# A nanobody against Arabidopsis FAD synthetase 1

An arginine on a loop of the target, chloroplastic FAD synthetase 1 (RIBF1) from Arabidopsis thaliana, lay where the CDR2 and CDR3 loops of a designed nanobody met. All structures in this study were predicted, and every effect on binding was computed from their interfaces rather than measured.

Target sequence: AEGLSPVAGGIVALGKFDALHIGHRELAIQAARIGTPYLLSFVGLAEVLGWKPRAPIVAKCDRKRVLSSWASYCGNIAPVEFEIEFASVRHLNPQQFVEKLSRELRVCGVVAGENYRFGYRASGDASELVRLCKDFGISAYIINSVMDKNQVSVNTEEEDSKSKERGQVSSTRVRHALAAGDVRYVTELLGRPHRVISRTRTQDLTSKRGRISLQTSSLLNLPPGNGVYKACSLIVGDKHPISCKVIVDTSNLYIETEEERFHNSDESQEFQLLGIEFG

Starting nanobody: ELQLVESGGGLVQAGGSLTVSCAASGFTFSDYAMGWSRQAPGKERELVAAITYGGSTYYADTVKGRFTISRDNAKNTLYLQMNSLKPEDTAMYYCAAKPSYWGEDLSDDFDYWGQGTQVTVSG

This is the structural model for those sequences.
Amino acid sequence: AEGLSPVAGGIVALGKFDALHIGHRELAIQAARIGTPYLLSFVGLAEVLGWKPRAPIVAKCDRKRVLSSWASYCGNIAPVEFEIEFASVRHLNPQQFVEKLSRELRVCGVVAGENYRFGYRASGDASELVRLCKDFGISAYIINSVMDKNQVSVNTEEEDSKSKERGQVSSTRVRHALAAGDVRYVTELLGRPHRVISRTRTQDLTSKRGRISLQTSSLLNLPPGNGVYKACSLIVGDKHPISCKVIVDTSNLYIETEEERFHNSDESQEFQLLGIEFG
Amino acid sequence: ELQLVESGGGLVQAGGSLTVSCAASGFTFSDYAMGWSRQAPGKERELVAAITYGGSTYYADTVKGRFTISRDNAKNTLYLQMNSLKPEDTAMYYCAAKPSYWGEDLSDDFDYWGQGTQVTVSG
Repeated sequence: AEGLSPVAGGIVALGKFDALHIGHRELAIQAARIGTPYLLSFVGLAEVLGWKPRAPIVAKCDRKRVLSSWASYCGNIAPVEFEIEFASVRHLNPQQFVEKLSRELRVCGVVAGENYRFGYRASGDASELVRLCKDFGISAYIINSVMDKNQVSVNTEEEDSKSKERGQVSSTRVRHALAAGDVRYVTELLGRPHRVISRTRTQDLTSKRGRISLQTSSLLNLPPGNGVYKACSLIVGDKHPISCKVIVDTSNLYIETEEERFHNSDESQEFQLLGIEFG
Repeated sequence: ELQLVESGGGLVQAGGSLTVSCAASGFTFSDYAMGWSRQAPGKERELVAAITYGGSTYYADTVKGRFTISRDNAKNTLYLQMNSLKPEDTAMYYCAAKPSYWGEDLSDDFDYWGQGTQVTVSG
């Protein structure tokens, strides 16, 4: 490479980091134990593969906040996300991808999960990653899957009262839990409350009879399923969170606060970003 | 449009065998990893098995050694051969697909689902 890539000399975690869940966090933690941690993400997958776009689990504008919160787990070094256009790598076989990591990106090591697949048609697996990295002088570390544990129901008569594993933490499990409205379980899977971001017209932030009404089309990421969520927080700019109840339906999201005269917003902007934390 | 249609479910005695299949259409099959998930009443959905276009596989520990996932890329068809069935295997079995693009965990983030086929193991 002609100059240093943004990830040169670093340890990159490999994967799809849609959710930034606790399994993804574990990859970053392990990378940080070895060196400077990065997450290597692909963008543009839907366009290249012809997918119908889906709402992301984490809003793009919120990803840095989430990664910064991992600094305490990563030796006070927040991992940095490096994005690669998927079109630029789609047809590389496993060897060509590892060559790119070594010669173009100049990484010192990689961290990947045991079920990691890569290369054209996902033809490479974790054991091949290790072999190829050795051939190209890159350290490779394979990390065991993070298993979730659900809390024991208070109505169970189980002697041990121990959590029963439900399986591997995954983005699919996060999406399912969100769709079911199980925001407490989502918090366990993510290691943080789920935050939904809305790009909202400033005029719409005025509470009417204690209720702010938003269209679901203004949301930048996936909300939980239709339902009533009583223990939520509203975040407007740098202000202290405001306790609220949130009602989600197919077309709208309603925010009700105990403060009848809530008047939010910096009126200097036509639009503002509004954060809504569930749980 | 992407379609996944499962078939082959039914009632089978414990210890028996059953094969479920999934016909896929509306996408370039070679661009997708395929999988089987199952969900019993009152339980979380569990990924049972997955397979890339190139044949690399994943199996949940609960079925390893008993179930075999395979795909016929010429017929755009996915199979799950289930042997030594137990009552605990009773569930709705869903065909699933995700782009087999790379850079991700094979067991994660399936994007598309079929309607499911019921497998019931008695005894």

That arginine, Arg117, hydrogen-bonded to the binder's Ser56, Thr57 and Gly103. Nearby, binder Trp102 sat in a hydrophobic pocket lined by target Phe42, Phe86, Val89 and Phe97, while the acidic end of CDR3 faced target Lys16, Arg54 and Ser170 to Thr172. Each trial mutated the best binder so far, called the reference, and was compared with it.

## Trial 1: Glu104Phe

The predicted verdict on Glu104Phe, in CDR3, was improved binding. The glutamate had rested against target Lys16. The phenylalanine instead lay against target Arg117 and Ala122, and formed a backbone hydrogen bond with Arg117. A flat ring plausibly suited the arginine's long side chain and the alanine's methyl group. Although binder Asp31 lost its salt bridge to target Arg90, this design became the reference.

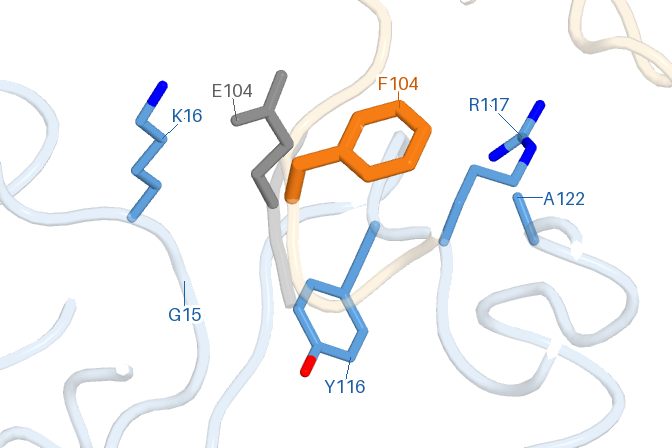
Glu104Phe, with the old side chain in gray, the new one in orange, and target Gly15, Lys16, Tyr116, Arg117 and Ala122 in blue. The close-ups each come from a single predicted structure, whose polar contacts are dashed; the text counts only contacts that most of the models share.

## Trial 2: Ser100Asp

It was Ser100Asp that came next, and predicted binding worsened. In the reference, this CDR3 serine had no stable target contact, and the aspartate only grazed target Arg121 and Ala122. In CDR2, Thr57 lost its hydrogen bond to target Arg117 and Tyr58 left target Asn115. The added charge may have disturbed the neighboring loop without earning a salt bridge.

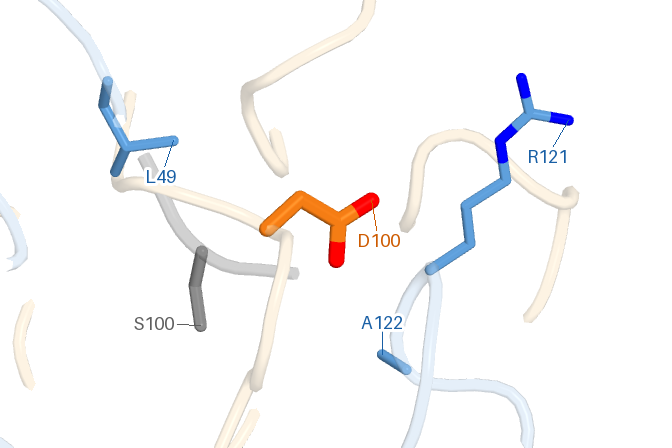
Ser100Asp beside target Leu49, Arg121 and Ala122.

## Trial 3: Tyr53Ser and Asp108Glu

The variant with Tyr53Ser and Asp108Glu was predicted to bind slightly worse. In CDR2, Ser53 kept contact with target Arg121 and added a hydrogen bond to its backbone. In CDR3, the longer Glu108 still touched target Ser170 but gave up hydrogen bonds to target His21 and Ser171. Neither mutation was tested alone, and the pair was dropped.

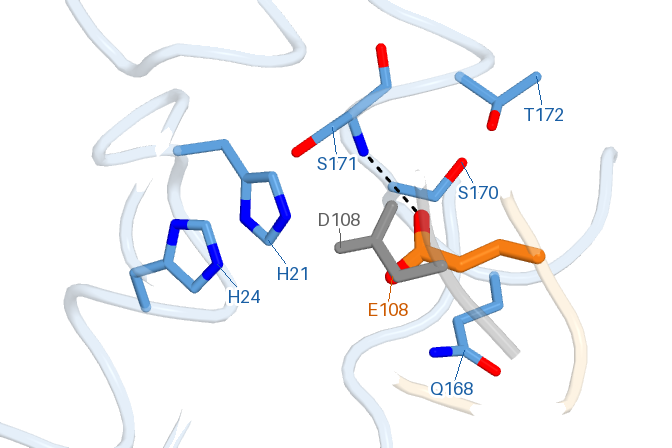
Asp108Glu with target His21, His24, Gln168 and Ser170 to Thr172.

## Trial 4: Phe110Trp

Phe110Trp could be thought of as a predicted upgrade to binding. This CDR3 position kept its backbone hydrogen bond to target Thr172 and gained another to target Arg54, while binder Asp108 added bonds to target His24 and Ser171. The indole showed no packing of its own against the target, so it may have acted by adjusting the loop. This design became the reference.

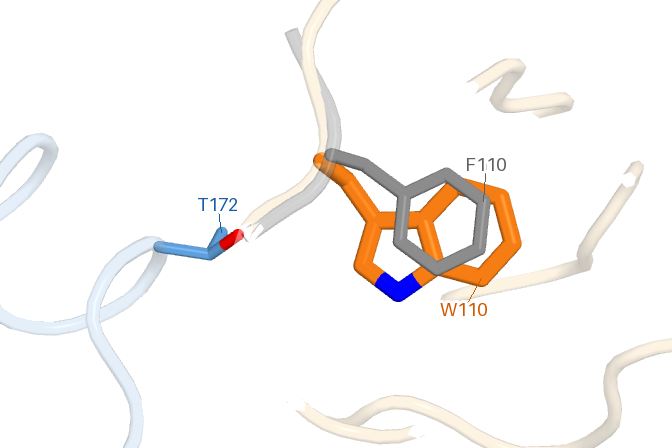
Phe110Trp beside target Thr172.

## Trial 5: Tyr58Leu, Pro99Leu, Trp102Phe, Phe104Glu and Asp109Gln

For Tyr58Leu, Pro99Leu, Trp102Phe, Phe104Glu and Asp109Gln together, the model returned greatly impaired binding. The leucines preserved contacts with target Asn115 and Trp51. The smaller Phe102 stayed in the pocket but no longer reached target Leu92 or Phe118, and Glu104 lost the packing against target Arg117 and Ala122. Neutral Gln109 exchanged salt bridges with target Lys16, Arg54 and Arg175 for hydrogen bonding. Poorer filling and lost charge pairing could both have contributed, and the set was discarded.

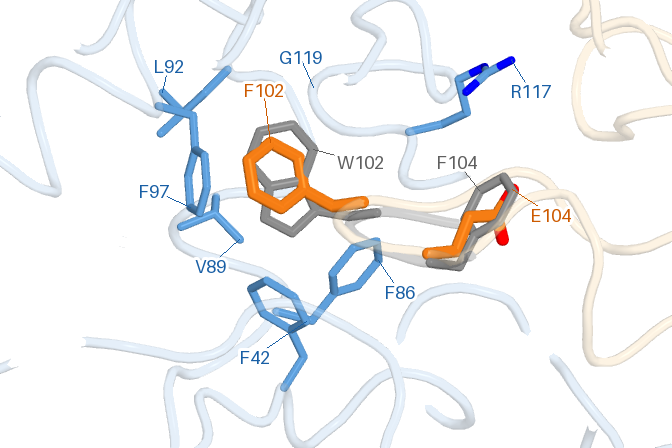
Trp102Phe and Phe104Glu with target Phe42, Phe86, Val89, Leu92, Phe97, Arg117 and Gly119.

## Trial 6: Tyr53Ser, Gly54Glu and Trp110Phe

The computed verdict on Tyr53Ser, Gly54Glu and Trp110Phe was far worse binding. Ser53 traded packing against target Arg121 for a bond to its backbone, and Glu54, replacing a glycine with no lasting contact, touched that arginine without forming a salt bridge. Phe110 lost the bond to target Arg54, and binder Ser56 lost its bond to target Arg117. CDR2 may have needed glycine's flexibility, although this trial did not isolate it.

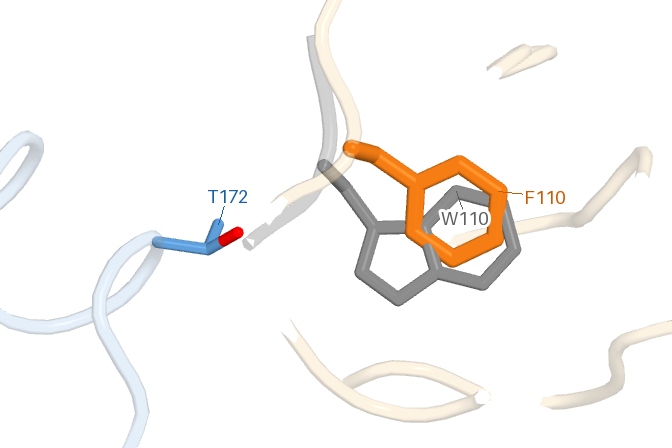
Trp110Phe beside target Thr172.

## Trial 7: Tyr53Ser, Trp110Phe and Asp111Glu

It was Asp111Glu that now accompanied Tyr53Ser and Trp110Phe, and predicted binding held about level. Ser53 again bonded to the backbone of target Arg121, Phe110 only brushed the target, and Glu111 preserved the aspartate's salt bridge to target Arg54. Either acid apparently served at this CDR3 position. The result also cast suspicion on Gly54Glu in the preceding trial. The reference was unchanged.

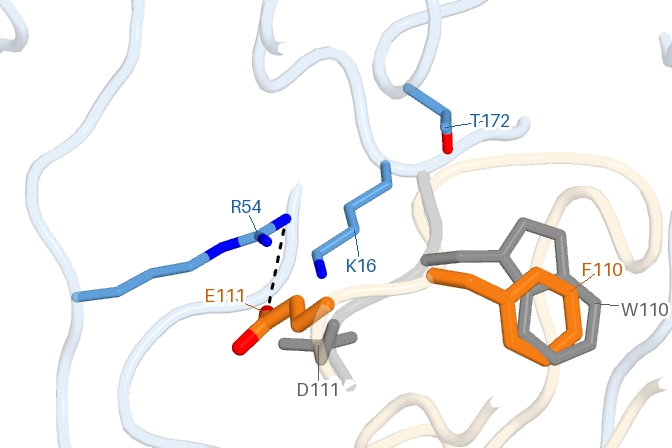
Asp111Glu and Trp110Phe with target Lys16, Arg54 and Thr172.

## Trial 8: Tyr32Val, Tyr101Trp, Trp102Met, Ser107Glu and Asp109Leu

The variant carrying Tyr32Val, Tyr101Trp, Trp102Met, Ser107Glu and Asp109Leu was expected to bind far worse. It could not be placed reliably on the target, so its contacts were unknown. In the reference, Tyr32 had skimmed target Trp51, Tyr101 had lain against target Lys16, Leu45 and Trp51, and Ser107 had bonded to target Asn115 and Gln168. Changing these along with the pocket tryptophan and the salt-bridging Asp109 probably removed too much support at once.

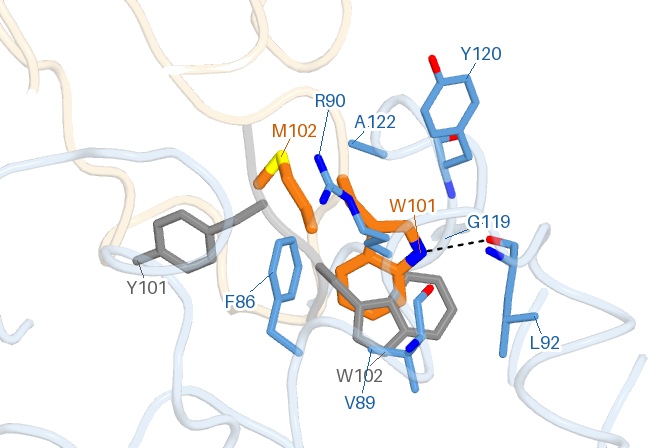
Tyr101Trp and Trp102Met with target Phe86, Val89, Arg90, Leu92, Gly119, Tyr120 and Ala122.

## Trial 9: Tyr53Ser, Ser100Thr and Trp110Phe

Tyr53Ser, Ser100Thr and Trp110Phe amounted to a downgrade in predicted binding. Ser53 bonded to the backbone of target Arg121 and Thr100 gained a hydrogen bond to target Lys16, but Phe110 lost steady contact and the nanobody shifted on the target. Together with Ser100Asp, this suggested that position 100 preferred a small serine, perhaps for the shape of the loop.

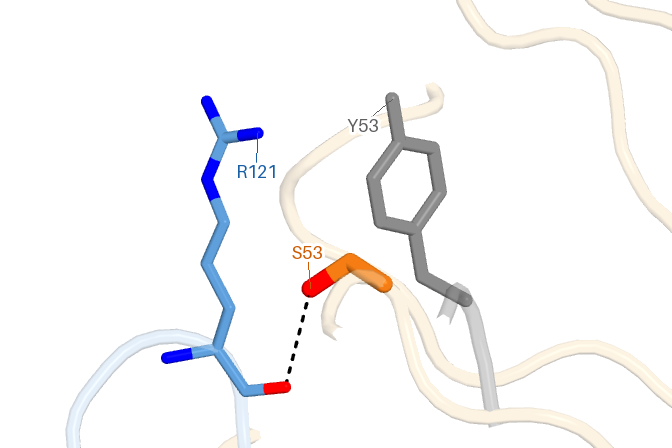
Tyr53Ser beside target Arg121.

## Trial 10: Ser30Asp, Asp31Tyr, Tyr53Thr, Asp108Glu and Trp110Phe

For Ser30Asp, Asp31Tyr, Tyr53Thr, Asp108Glu and Trp110Phe, the model returned greatly improved binding. In CDR1, position 30 remained free of the target, but Tyr31 made contacts that the reference's aspartate lacked. It lay against target Leu49 and Trp51, bonded to Trp51 through its backbone, and hydrogen-bonded to target Arg90. Thr53 stayed against target Arg121, while its neighbors Thr52 and Gly54 gained bonds to the backbone of target Ala122 and Arg121. Glu108 and Phe110 both gave up hydrogen bonds.

Tyrosine, a ring with a polar tip, plausibly suited a hydrophobic patch bordered by arginine, but the gain belonged to the whole set. All five mutations passed into the new reference.

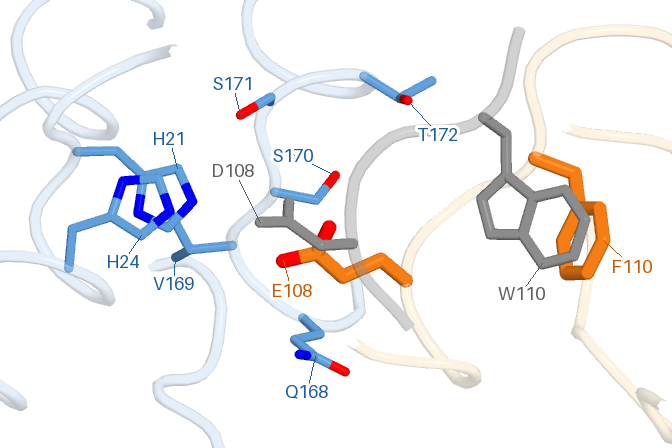
Asp108Glu and Trp110Phe with target His21, His24 and Gln168 to Thr172.

## Trial 11: Gly35Ser, Thr53Ser and Ser107Thr

The modelled verdict on Gly35Ser, Thr53Ser and Ser107Thr was roughly steady binding. Position 35, in CDR1, stayed out of contact, and Ser53 replaced packing against target Arg121 with hydrogen bonding. Thr107 kept the serine's bonds to target Asn115 and Gln168, presumably because it retained a hydroxyl. The reference stood.

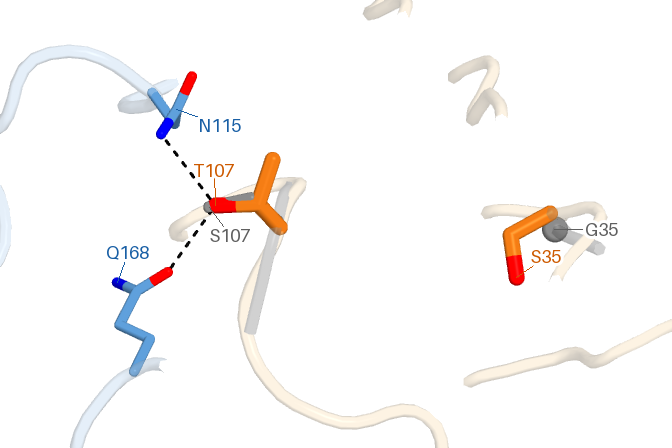
Ser107Thr and Gly35Ser, shown with target Asn115 and Gln168.

## Trial 12: Gly103Phe

It was Gly103Phe that followed, and predicted binding worsened sharply. This CDR3 glycine had paired backbone to backbone with target Arg117. The phenylalanine reached target Phe42 and Tyr116 but lost that bond. Binder Tyr31 and Tyr32 also lost interactions with target Trp51, as did binder Thr52 with target Arg117. A bulky ring probably could not fit without displacing the loops.

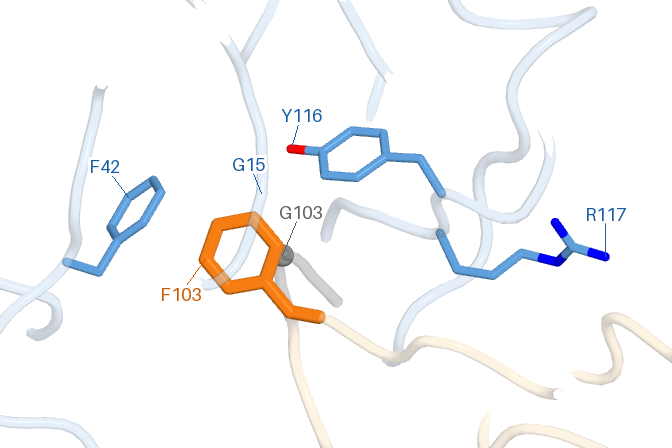
Gly103Phe with target Gly15, Phe42, Tyr116 and Arg117.

## Trial 13: Asp30Glu, Gly35Ser and Thr53Ser

The variant with Asp30Glu, Gly35Ser and Thr53Ser was predicted to bind about as well as the reference. Neither CDR1 position engaged the target before or after, which may explain their tolerance. Ser53 added hydrogen bonding to target Arg121, while binder Tyr31 lost its backbone bond to target Trp51. The mutations were not kept.

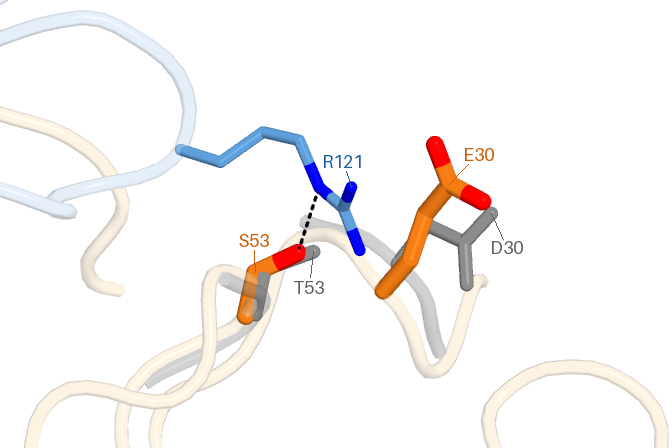
Thr53Ser and Asp30Glu, shown with target Arg121.

## Trial 14: Gly35Ser, Thr53Ser and Leu106Val

Gly35Ser, Thr53Ser and Leu106Val could be regarded as about neutral for predicted binding. Ser35 again made no stable contact, and Ser53 bonded to target Arg121. In CDR3, Val106 retained the leucine's backbone bond to target Asn115 and its contact with target Arg117, so a shorter aliphatic side chain seemed sufficient. The reference was retained.

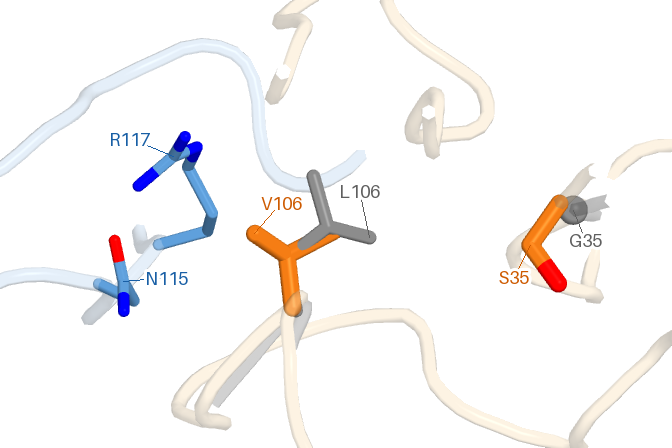
Leu106Val and Gly35Ser, shown with target Asn115 and Arg117.

## The resulting design and the target's preferences

The best design came from trial 10 and was predicted to bind far better than the start. It carried Ser30Asp, Asp31Tyr, Tyr53Thr, Glu104Phe and Asp108Glu, with position 110 back at phenylalanine.

Final nanobody: ELQLVESGGGLVQAGGSLTVSCAASGFTFDYYAMGWSRQAPGKERELVAAITTGGSTYYADTVKGRFTISRDNAKNTLYLQMNSLKPEDTAMYYCAAKPSYWGFDLSEDFDYWGQGTQVTVSG

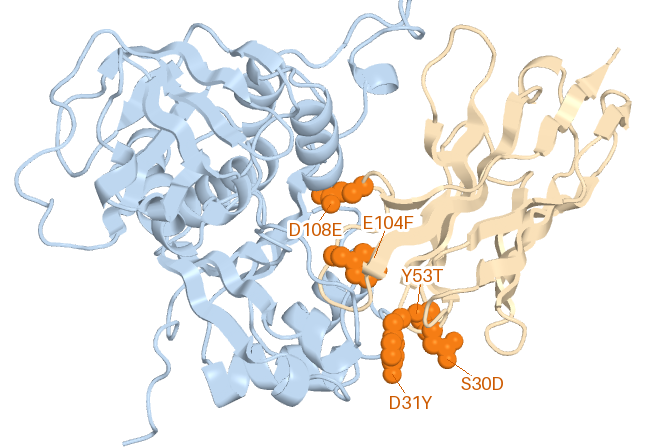
The final complex, with the target in pale blue, the binder in pale orange, and side chains that differ from the start as orange spheres.

The predictions favored an aromatic core in CDR3: Tyr101 against target Leu49, Trp51 and Phe86, Trp102 in the hydrophobic pocket, and Phe104 against target Arg117 and Ala122. Backbone bonds from binder Gly103, Phe104 and Leu106 fastened this stretch to target Arg117 and Asn115. Binder Tyr31 extended the aromatic contact, although its benefit was seen only alongside other mutations.

Around that core, the favored designs kept an aliphatic residue at binder position 106, a small hydroxyl side chain at 107, and acids at 109 and 111 facing the target's basic residues. Position 53 accepted serine or threonine, and tryptophan at 110 helped in one setting but proved dispensable. The predictions argued against bulk at Gly103, aspartate at Ser100 and glutamate at 104. On the weaker evidence of combined mutations, they also discouraged replacing binder Gly54, shrinking Trp102 or removing the charge of Asp109.